Designing a minibinder against a Bacillaceae ATPase

The target is an ATPase from Bacillaceae.

Target sequence: MNPEEQNRLARKVTDEIYEAYPYLWEKFGQNGRERTEEDNHHHLDHLQAAYEMDSVHFFLDYTSWLNNVLTSRQVPTALIIDNFERLIRLLEAMEVDDKEQKEHYIEYLQQALQHLDILTER

Starting binder sequence: SNMTDAERKKRIREVPEEIRKYVDLLNEVFAIAAKAKPGDTKLMAILEDKRGKLIAELRKNFRELNALNAM

Co-folded model of the target and the binder:
């Protein structure tokens, strides 16, 4: 995705998350919001790397790493799942210059959600 | 000029190889993190710093590739 598209997506998903979970504003404030937006830039950077390498496995490995780091900081896997679900929905509604890249991002995110379900096995 | 077009085509071939190099290094970071003992906060801090530096280099590659493809 180009930088403008990525900036719009990261801002919009972050705004949605903070609207959906108002306690995040009370607990973490503006600094917490800025970190969430930066994390979504990282998600998109890793999606782009996976796309350029034609390797969904790279994104799955990133997803495992992300889950380990965030759960160690008491951020539950359910919030990571919610974040990725919002990214999929927003991507589906978004017009982008590279439609093939968008379709691959959605597929990678869907596989990452499946991967997170396996890691959390119920 | 032809030289400019040839240089552009060369970079279009080379940038994916640079991306692969940084992706391979990131895969190593992920592999080390997956094997780290629980509570090794010093190792995890080092790995997070390395990941951040590697992704910064990847962002430069992405910007270059986007500019080359837009020409």
């Amino acid at each position: 995705m180009n930088p403008e598209e990525q900036n719009r997506l990261a801002r919009k998903v972050t705004d949605e998350i903070y609207e959906a979970y108002p306690y995040l504003w009370e607990k973490f404030g503006q600094n917490g919001r800025e970190r969430t937006e930066e994390d979504n830039h990282h998600h998109l950077d890793h999606l782009q790397a996976a796309y350029e390498m034609d390797s969904v496995h790279f994104f799955l490995d990133y997803t495992s790493w992300l889950n380990n780091v965030l759960t160690s900081r008491q951020v539950p896997t359910a919030l990571i799942i919610d974040n990725f679900e919002r990214l999929i929905r927003l991507l589906e509604a978004m017009e982008v210059d590279d439609k093939e890249q968008k379709e691959h991002y959605i597929e990678y995110l869907q596989q990452a959600l499946q991967h997170l379900d396996i890691l959390t096995e119920r | 000029s032809n030289m400019t077009d040839a240089e552009r085509k060369k970079r279009i071939r080379e940038v994916p190889e640079e991306i692969r190099k940084y992706v391979d290094l990131l895969n190593e970071v992920f592999a080390i993190a997956a094997k780290a003992k629980p509570g090794d906060t010093k190792l995890m801090a080092i790995l997070e710093d390395k990941r951040g530096k590697l992704i910064a280099e990847l962002r430069k590659n992405f910007r270059e590739l986007n500019a080359l493809n837009a020409m």

All structures and binding outcomes here are computational estimates, and none has been measured.

1. What does R51->F, in the binder's second helix, do to the starting design? Prediction: This candidate is predicted to bind far more tightly. Arginine packs only against target W65, whereas phenylalanine also reaches H42, H46 and Y62. A neutral ring probably suits this aromatic cluster better than a flexible, charged chain. The candidate becomes the baseline, the best design so far, on which further substitutions are made.

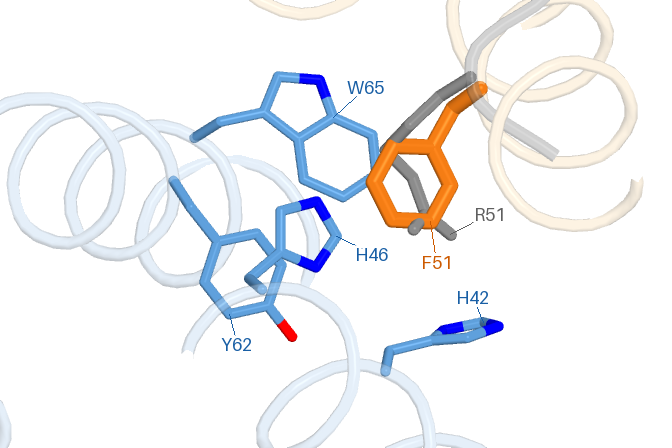
R51->F, with the old side chain in gray, the new one in orange, and target H42, H46, Y62 and W65 in blue. Only one of the repeated predictions is pictured each time, with dashes for its possible hydrogen bonds; a bond that most other predictions lack is treated as absent in the text.

2. How does P16->R, in the first helix, compare with that baseline? Prediction: Predicted binding is improved. Proline only grazes target M53, while arginine forms a salt bridge with target E52, which binder L65 now contacts too. The charge pair is a likely cause, and removing a proline may also favor the helix. R16 joins the baseline.

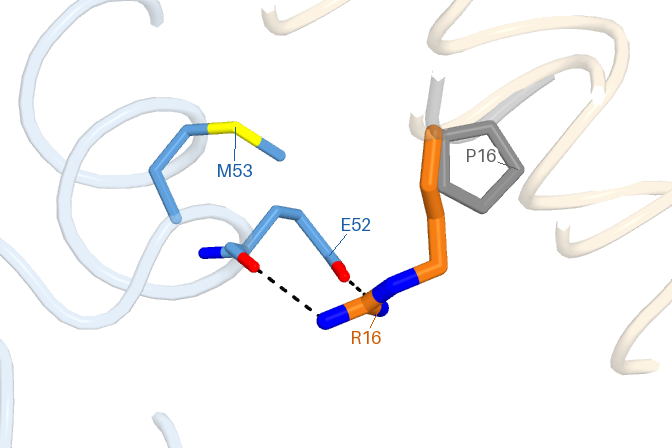
P16->R beside target E52 and M53.

3. What follows from L47->M in the second helix? Prediction: The candidate is predicted to bind worse. Leucine rests against target W65, but methionine finds no lasting partner, and binder F30 and E48 lose touch with target H46 and V69, respectively. The branched leucine may fit here in a way that hydrophobicity alone cannot replace. L47 stays.

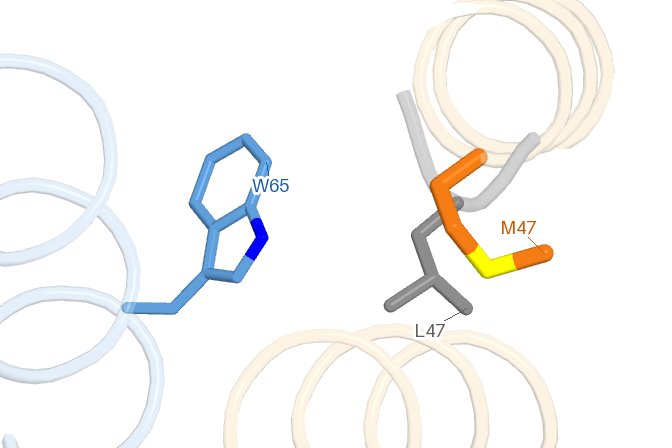
L47->M beside target W65.

4. Does V23->L, in the first helix, change anything? Prediction: Predicted binding is essentially unchanged. Leucine keeps valine's contact with target F58 and adds A49 and M53. However, binder L26, N27 and F30 all lose contact with target F58, so gains and losses may cancel. The baseline keeps V23.

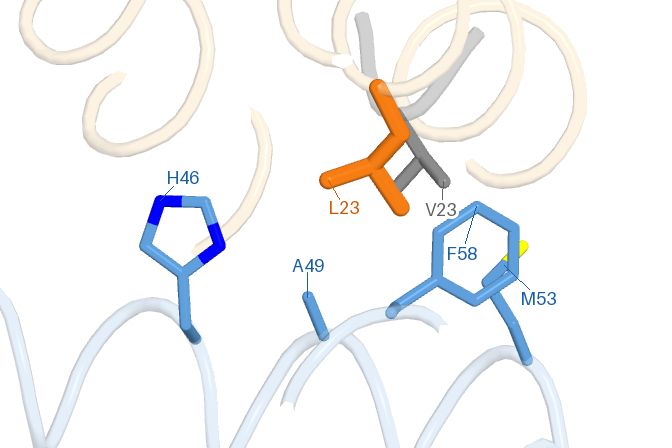
V23->L among target H46, A49, M53 and F58.

5. What about L26->F, one turn along the same helix? Prediction: The predicted effect is neutral. The ring still meets target F58 and now reaches H46, while binder F30 and I55 give up their contacts with that histidine. Packing seems to be mostly redistributed, and L26 remains.

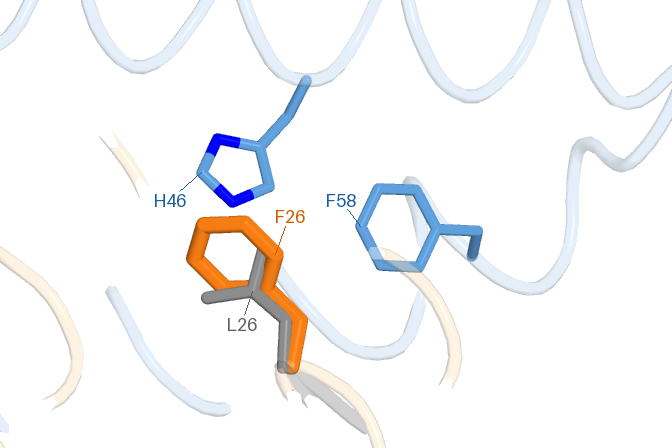
L26->F with target H46 and F58.

6. How does M44->L fare in the second helix? Prediction: It is expected neither to help nor to hurt. Both side chains lie against target W65, suggesting that either supplies enough nonpolar surface. The baseline is unaltered.

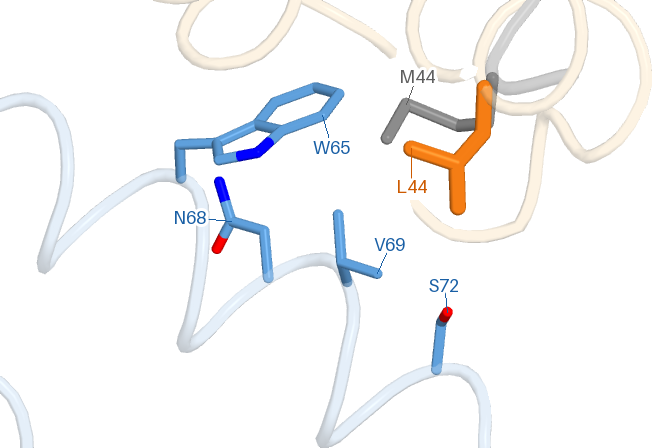
M44->L near target W65, N68, V69 and S72.

7. What happens with R20->L/F62->K, one substitution in each helix? Prediction: The pair is predicted to bind far more weakly. Binder position 20 contacts target M53 either way. At 62, phenylalanine lies across target D45, Q48 and A49; lysine keeps Q48, forms a salt bridge with D45 and hydrogen-bonds to Q6, but leaves A49. The polar bonds may not repay the lost hydrophobic cover, although neither substitution is tested alone. Both are set aside.

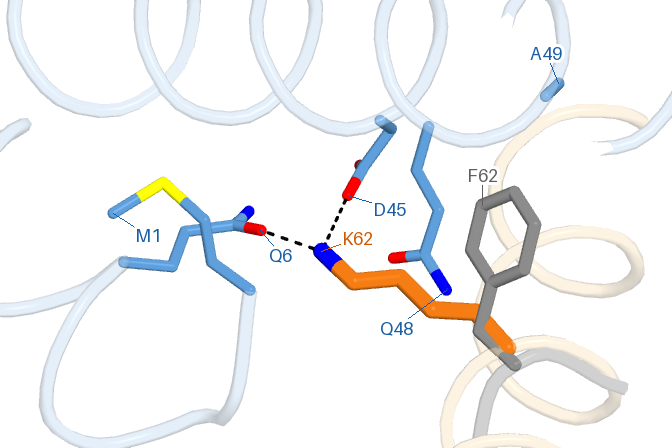
F62->K with target M1, Q6, D45, Q48 and A49.

8. What is the effect of F30->L in the first helix? Prediction: Predicted binding is sharply reduced. Phenylalanine spans target H46, F58, D61, Y62 and W65, whereas leucine reaches only Y62 and W65. Binder V29, A33 and M44 also lose contact with target W65, so a broad ring probably supports the surrounding packing. F30 is retained.

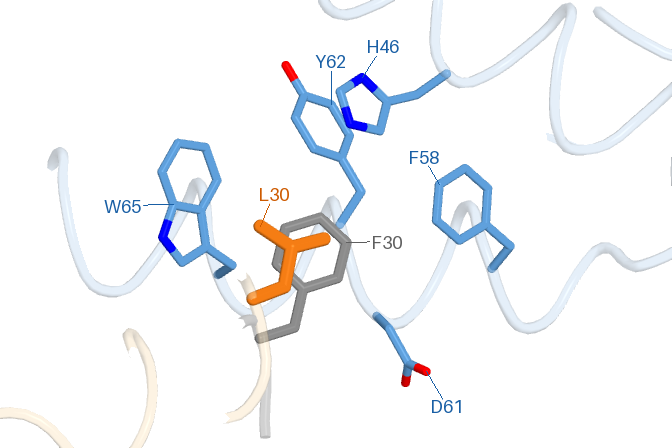
F30->L among target H46, F58, D61, Y62 and W65.

9. How does the second helix respond to I55->A/F62->L? Prediction: This candidate is predicted to bind better. Alanine gives up isoleucine's contact with target H46 and only brushes H42. Leucine preserves the packing against target D45, Q48 and A49. Nearby, binder L58 gains contact with target A49, and binder N66 hydrogen-bonds to the backbone of target M1. Smaller side chains may let the helix settle more comfortably, but the credit cannot be divided. Both substitutions enter the baseline.

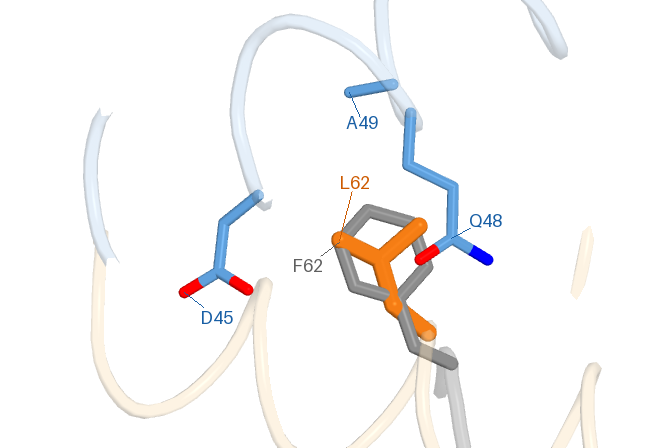
F62->L beside target D45, Q48 and A49.

10. What comes of F51->Y/R63->D, both in the second helix? Prediction: Predicted binding stays about level. Tyrosine hydrogen-bonds to target H46 and still lies against H46 and W65, but loses H42 and Y62. Aspartate drops the contact that arginine makes with target P3. Neither substitution is carried forward.

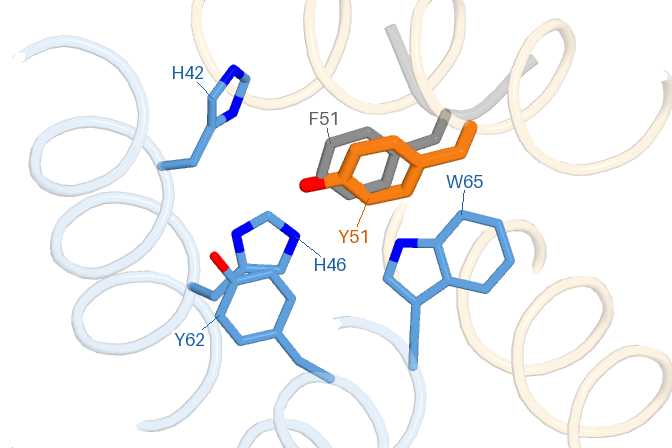
F51->Y with target H42, H46, Y62 and W65.

11. And what does F51->Y do alone? Prediction: It is predicted to bind about as well as the baseline. Again, a hydrogen bond to target H46 replaces packing against H42 and Y62, apparently an even trade. Comparison with the previous candidate also suggests that binder R63 contributes little. F51 stays.

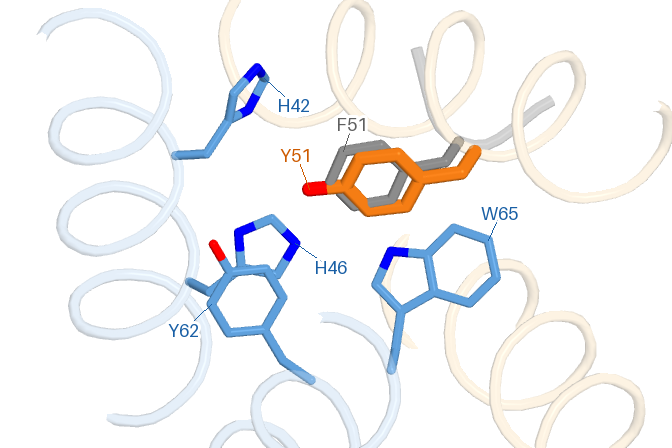
F51->Y alone, among target H42, H46, Y62 and W65.

12. Does L58->Q matter in the second helix? Prediction: The predicted effect is negligible. Leucine sits against target A49, which the polar glutamine scarcely reaches. That contact therefore seems to add little by itself, and the baseline keeps L58.

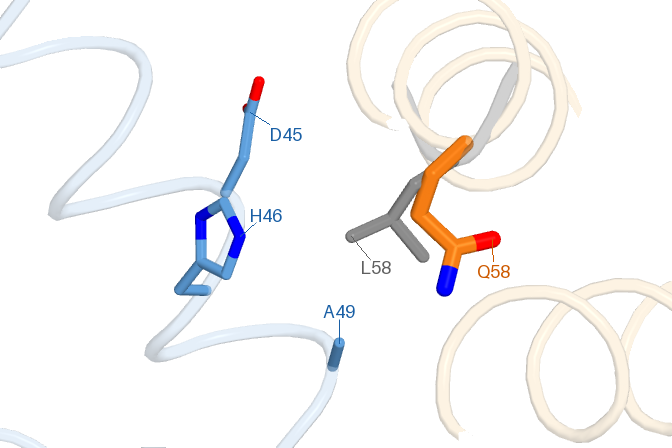
L58->Q near target D45, H46 and A49.

13. Where does L47->F/L58->F, also in the second helix, lead? Prediction: The predicted effect is strongly negative. Binder F47 loses leucine's contact with target W65, while binder F58 extends from target A49 to D45 and H46. The loss at 47 echoes L47->M and may be responsible, but the bulkier ring at 58 could also be costly despite its added contacts. Both leucines remain.

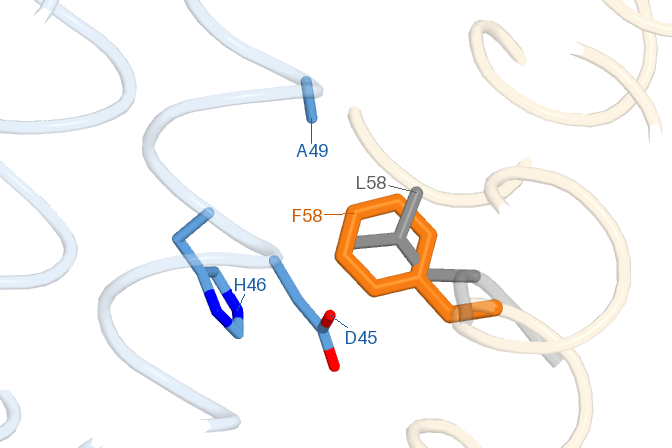
L58->F near target D45, H46 and A49.

14. What does N66->V do near the end of the second helix? Prediction: Predicted binding is much the same. Asparagine hydrogen-bonds to target Q48 and the M1 backbone, whereas valine leans on target N2. The backbone of binder L62 picks up a hydrogen bond to target Q48, which may compensate. N66 is kept.

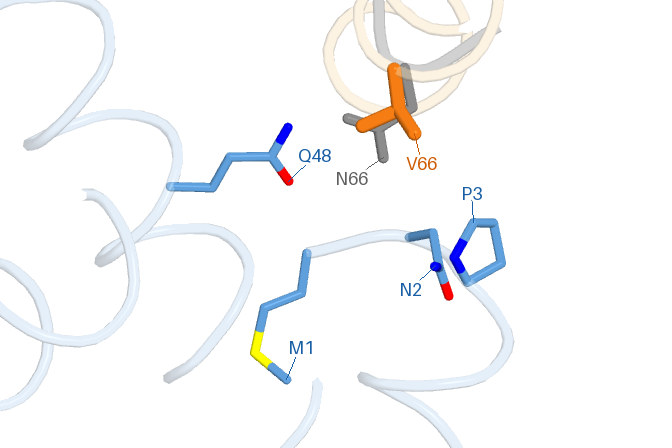
N66->V with target M1, N2, P3 and Q48.

15. How does R20->V/R59->E, spanning both helices, compare? Prediction: It is predicted to bind about as tightly as the baseline. Valine maintains the contact with target M53. Binder R59 forms salt bridges with target E38 and D45 and a hydrogen bond to H42; glutamate loses these and puts a like charge beside D45. Such a reversal would usually be expected to hurt, so the contacts do not explain this result. Both arginines stay.

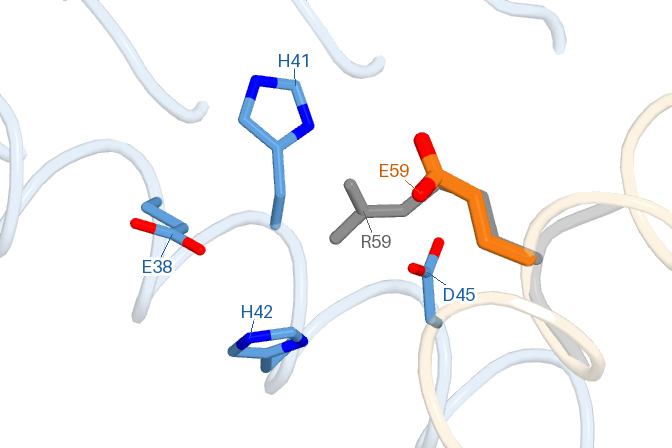
R59->E among target E38, H41, H42 and D45.

16. What results from F30->Y in the first helix? Prediction: Little change in binding is predicted. Tyrosine keeps the contacts with target F58, D61, Y62 and W65, adding packing and a hydrogen bond to H46. Taken with F30->L, this suggests that the ring matters and the hydroxyl is optional. The baseline retains F30.

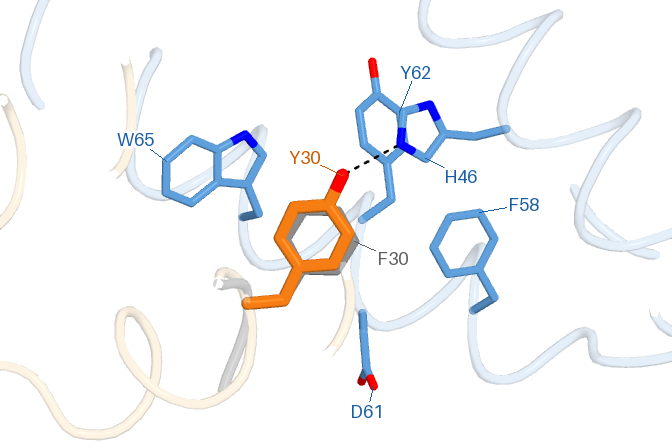
F30->Y among target H46, F58, D61, Y62 and W65.

17. How does E48->M/R63->N fare in the second helix? Prediction: Predicted binding is roughly unchanged. Methionine preserves glutamate's packing against target W65 and V69 but loses the salt bridge to R73, and asparagine has no stable hold on target P3. Neither lost interaction appears essential, although the substitutions could offset each other. Neither is adopted.

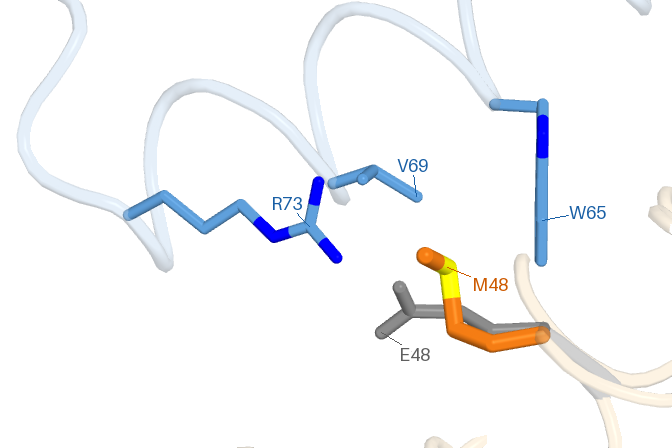
E48->M beside target W65, V69 and R73.

The best design overall is candidate 9, which carries P16->R/R51->F/I55->A/F62->L. It is predicted to bind far better than the starting design, and its interface is modelled with confidence.

Final binder sequence: SNMTDAERKKRIREVREEIRKYVDLLNEVFAIAAKAKPGDTKLMAILEDKFGKLAAELRKNLRELNALNAM

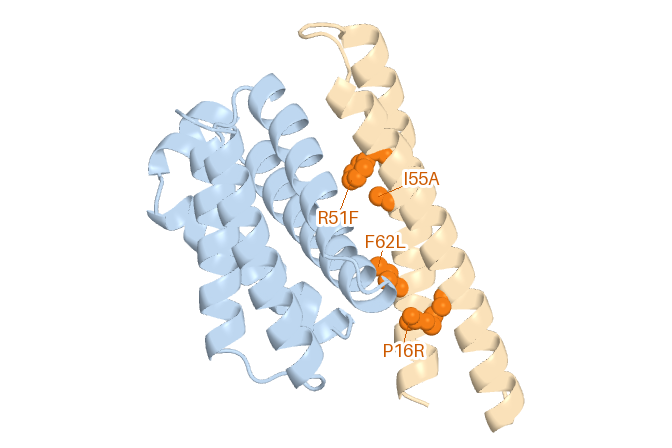
The final complex, with the target in pale blue, the binder in pale orange and the side chains that differ from the start as orange spheres.

Against this target, the predictions chiefly favor aromatic rings at binder positions 30 and 51, covering the patch around target H46, Y62 and W65. Phenylalanine and tyrosine serve about equally at either position, and leucine is preferred at binder position 47, where it also meets the tryptophan. The predictions further favor arginine at 16, opposite target E52, and a nonpolar side chain at 62 over target D45, Q48 and A49, with leucine doing best when paired with alanine at 55.

They argue against arginine at binder position 51, proline at 16, leucine at 30 and methionine at 47, and against the combinations R20->L/F62->K and L47->F/L58->F. Binder positions 23, 26, 44, 48, 59, 63 and 66 tolerate the alternatives tried. Extra hydrogen bonds or salt bridges do not reliably improve predicted binding, so well-fitted aromatic and hydrophobic packing comes first.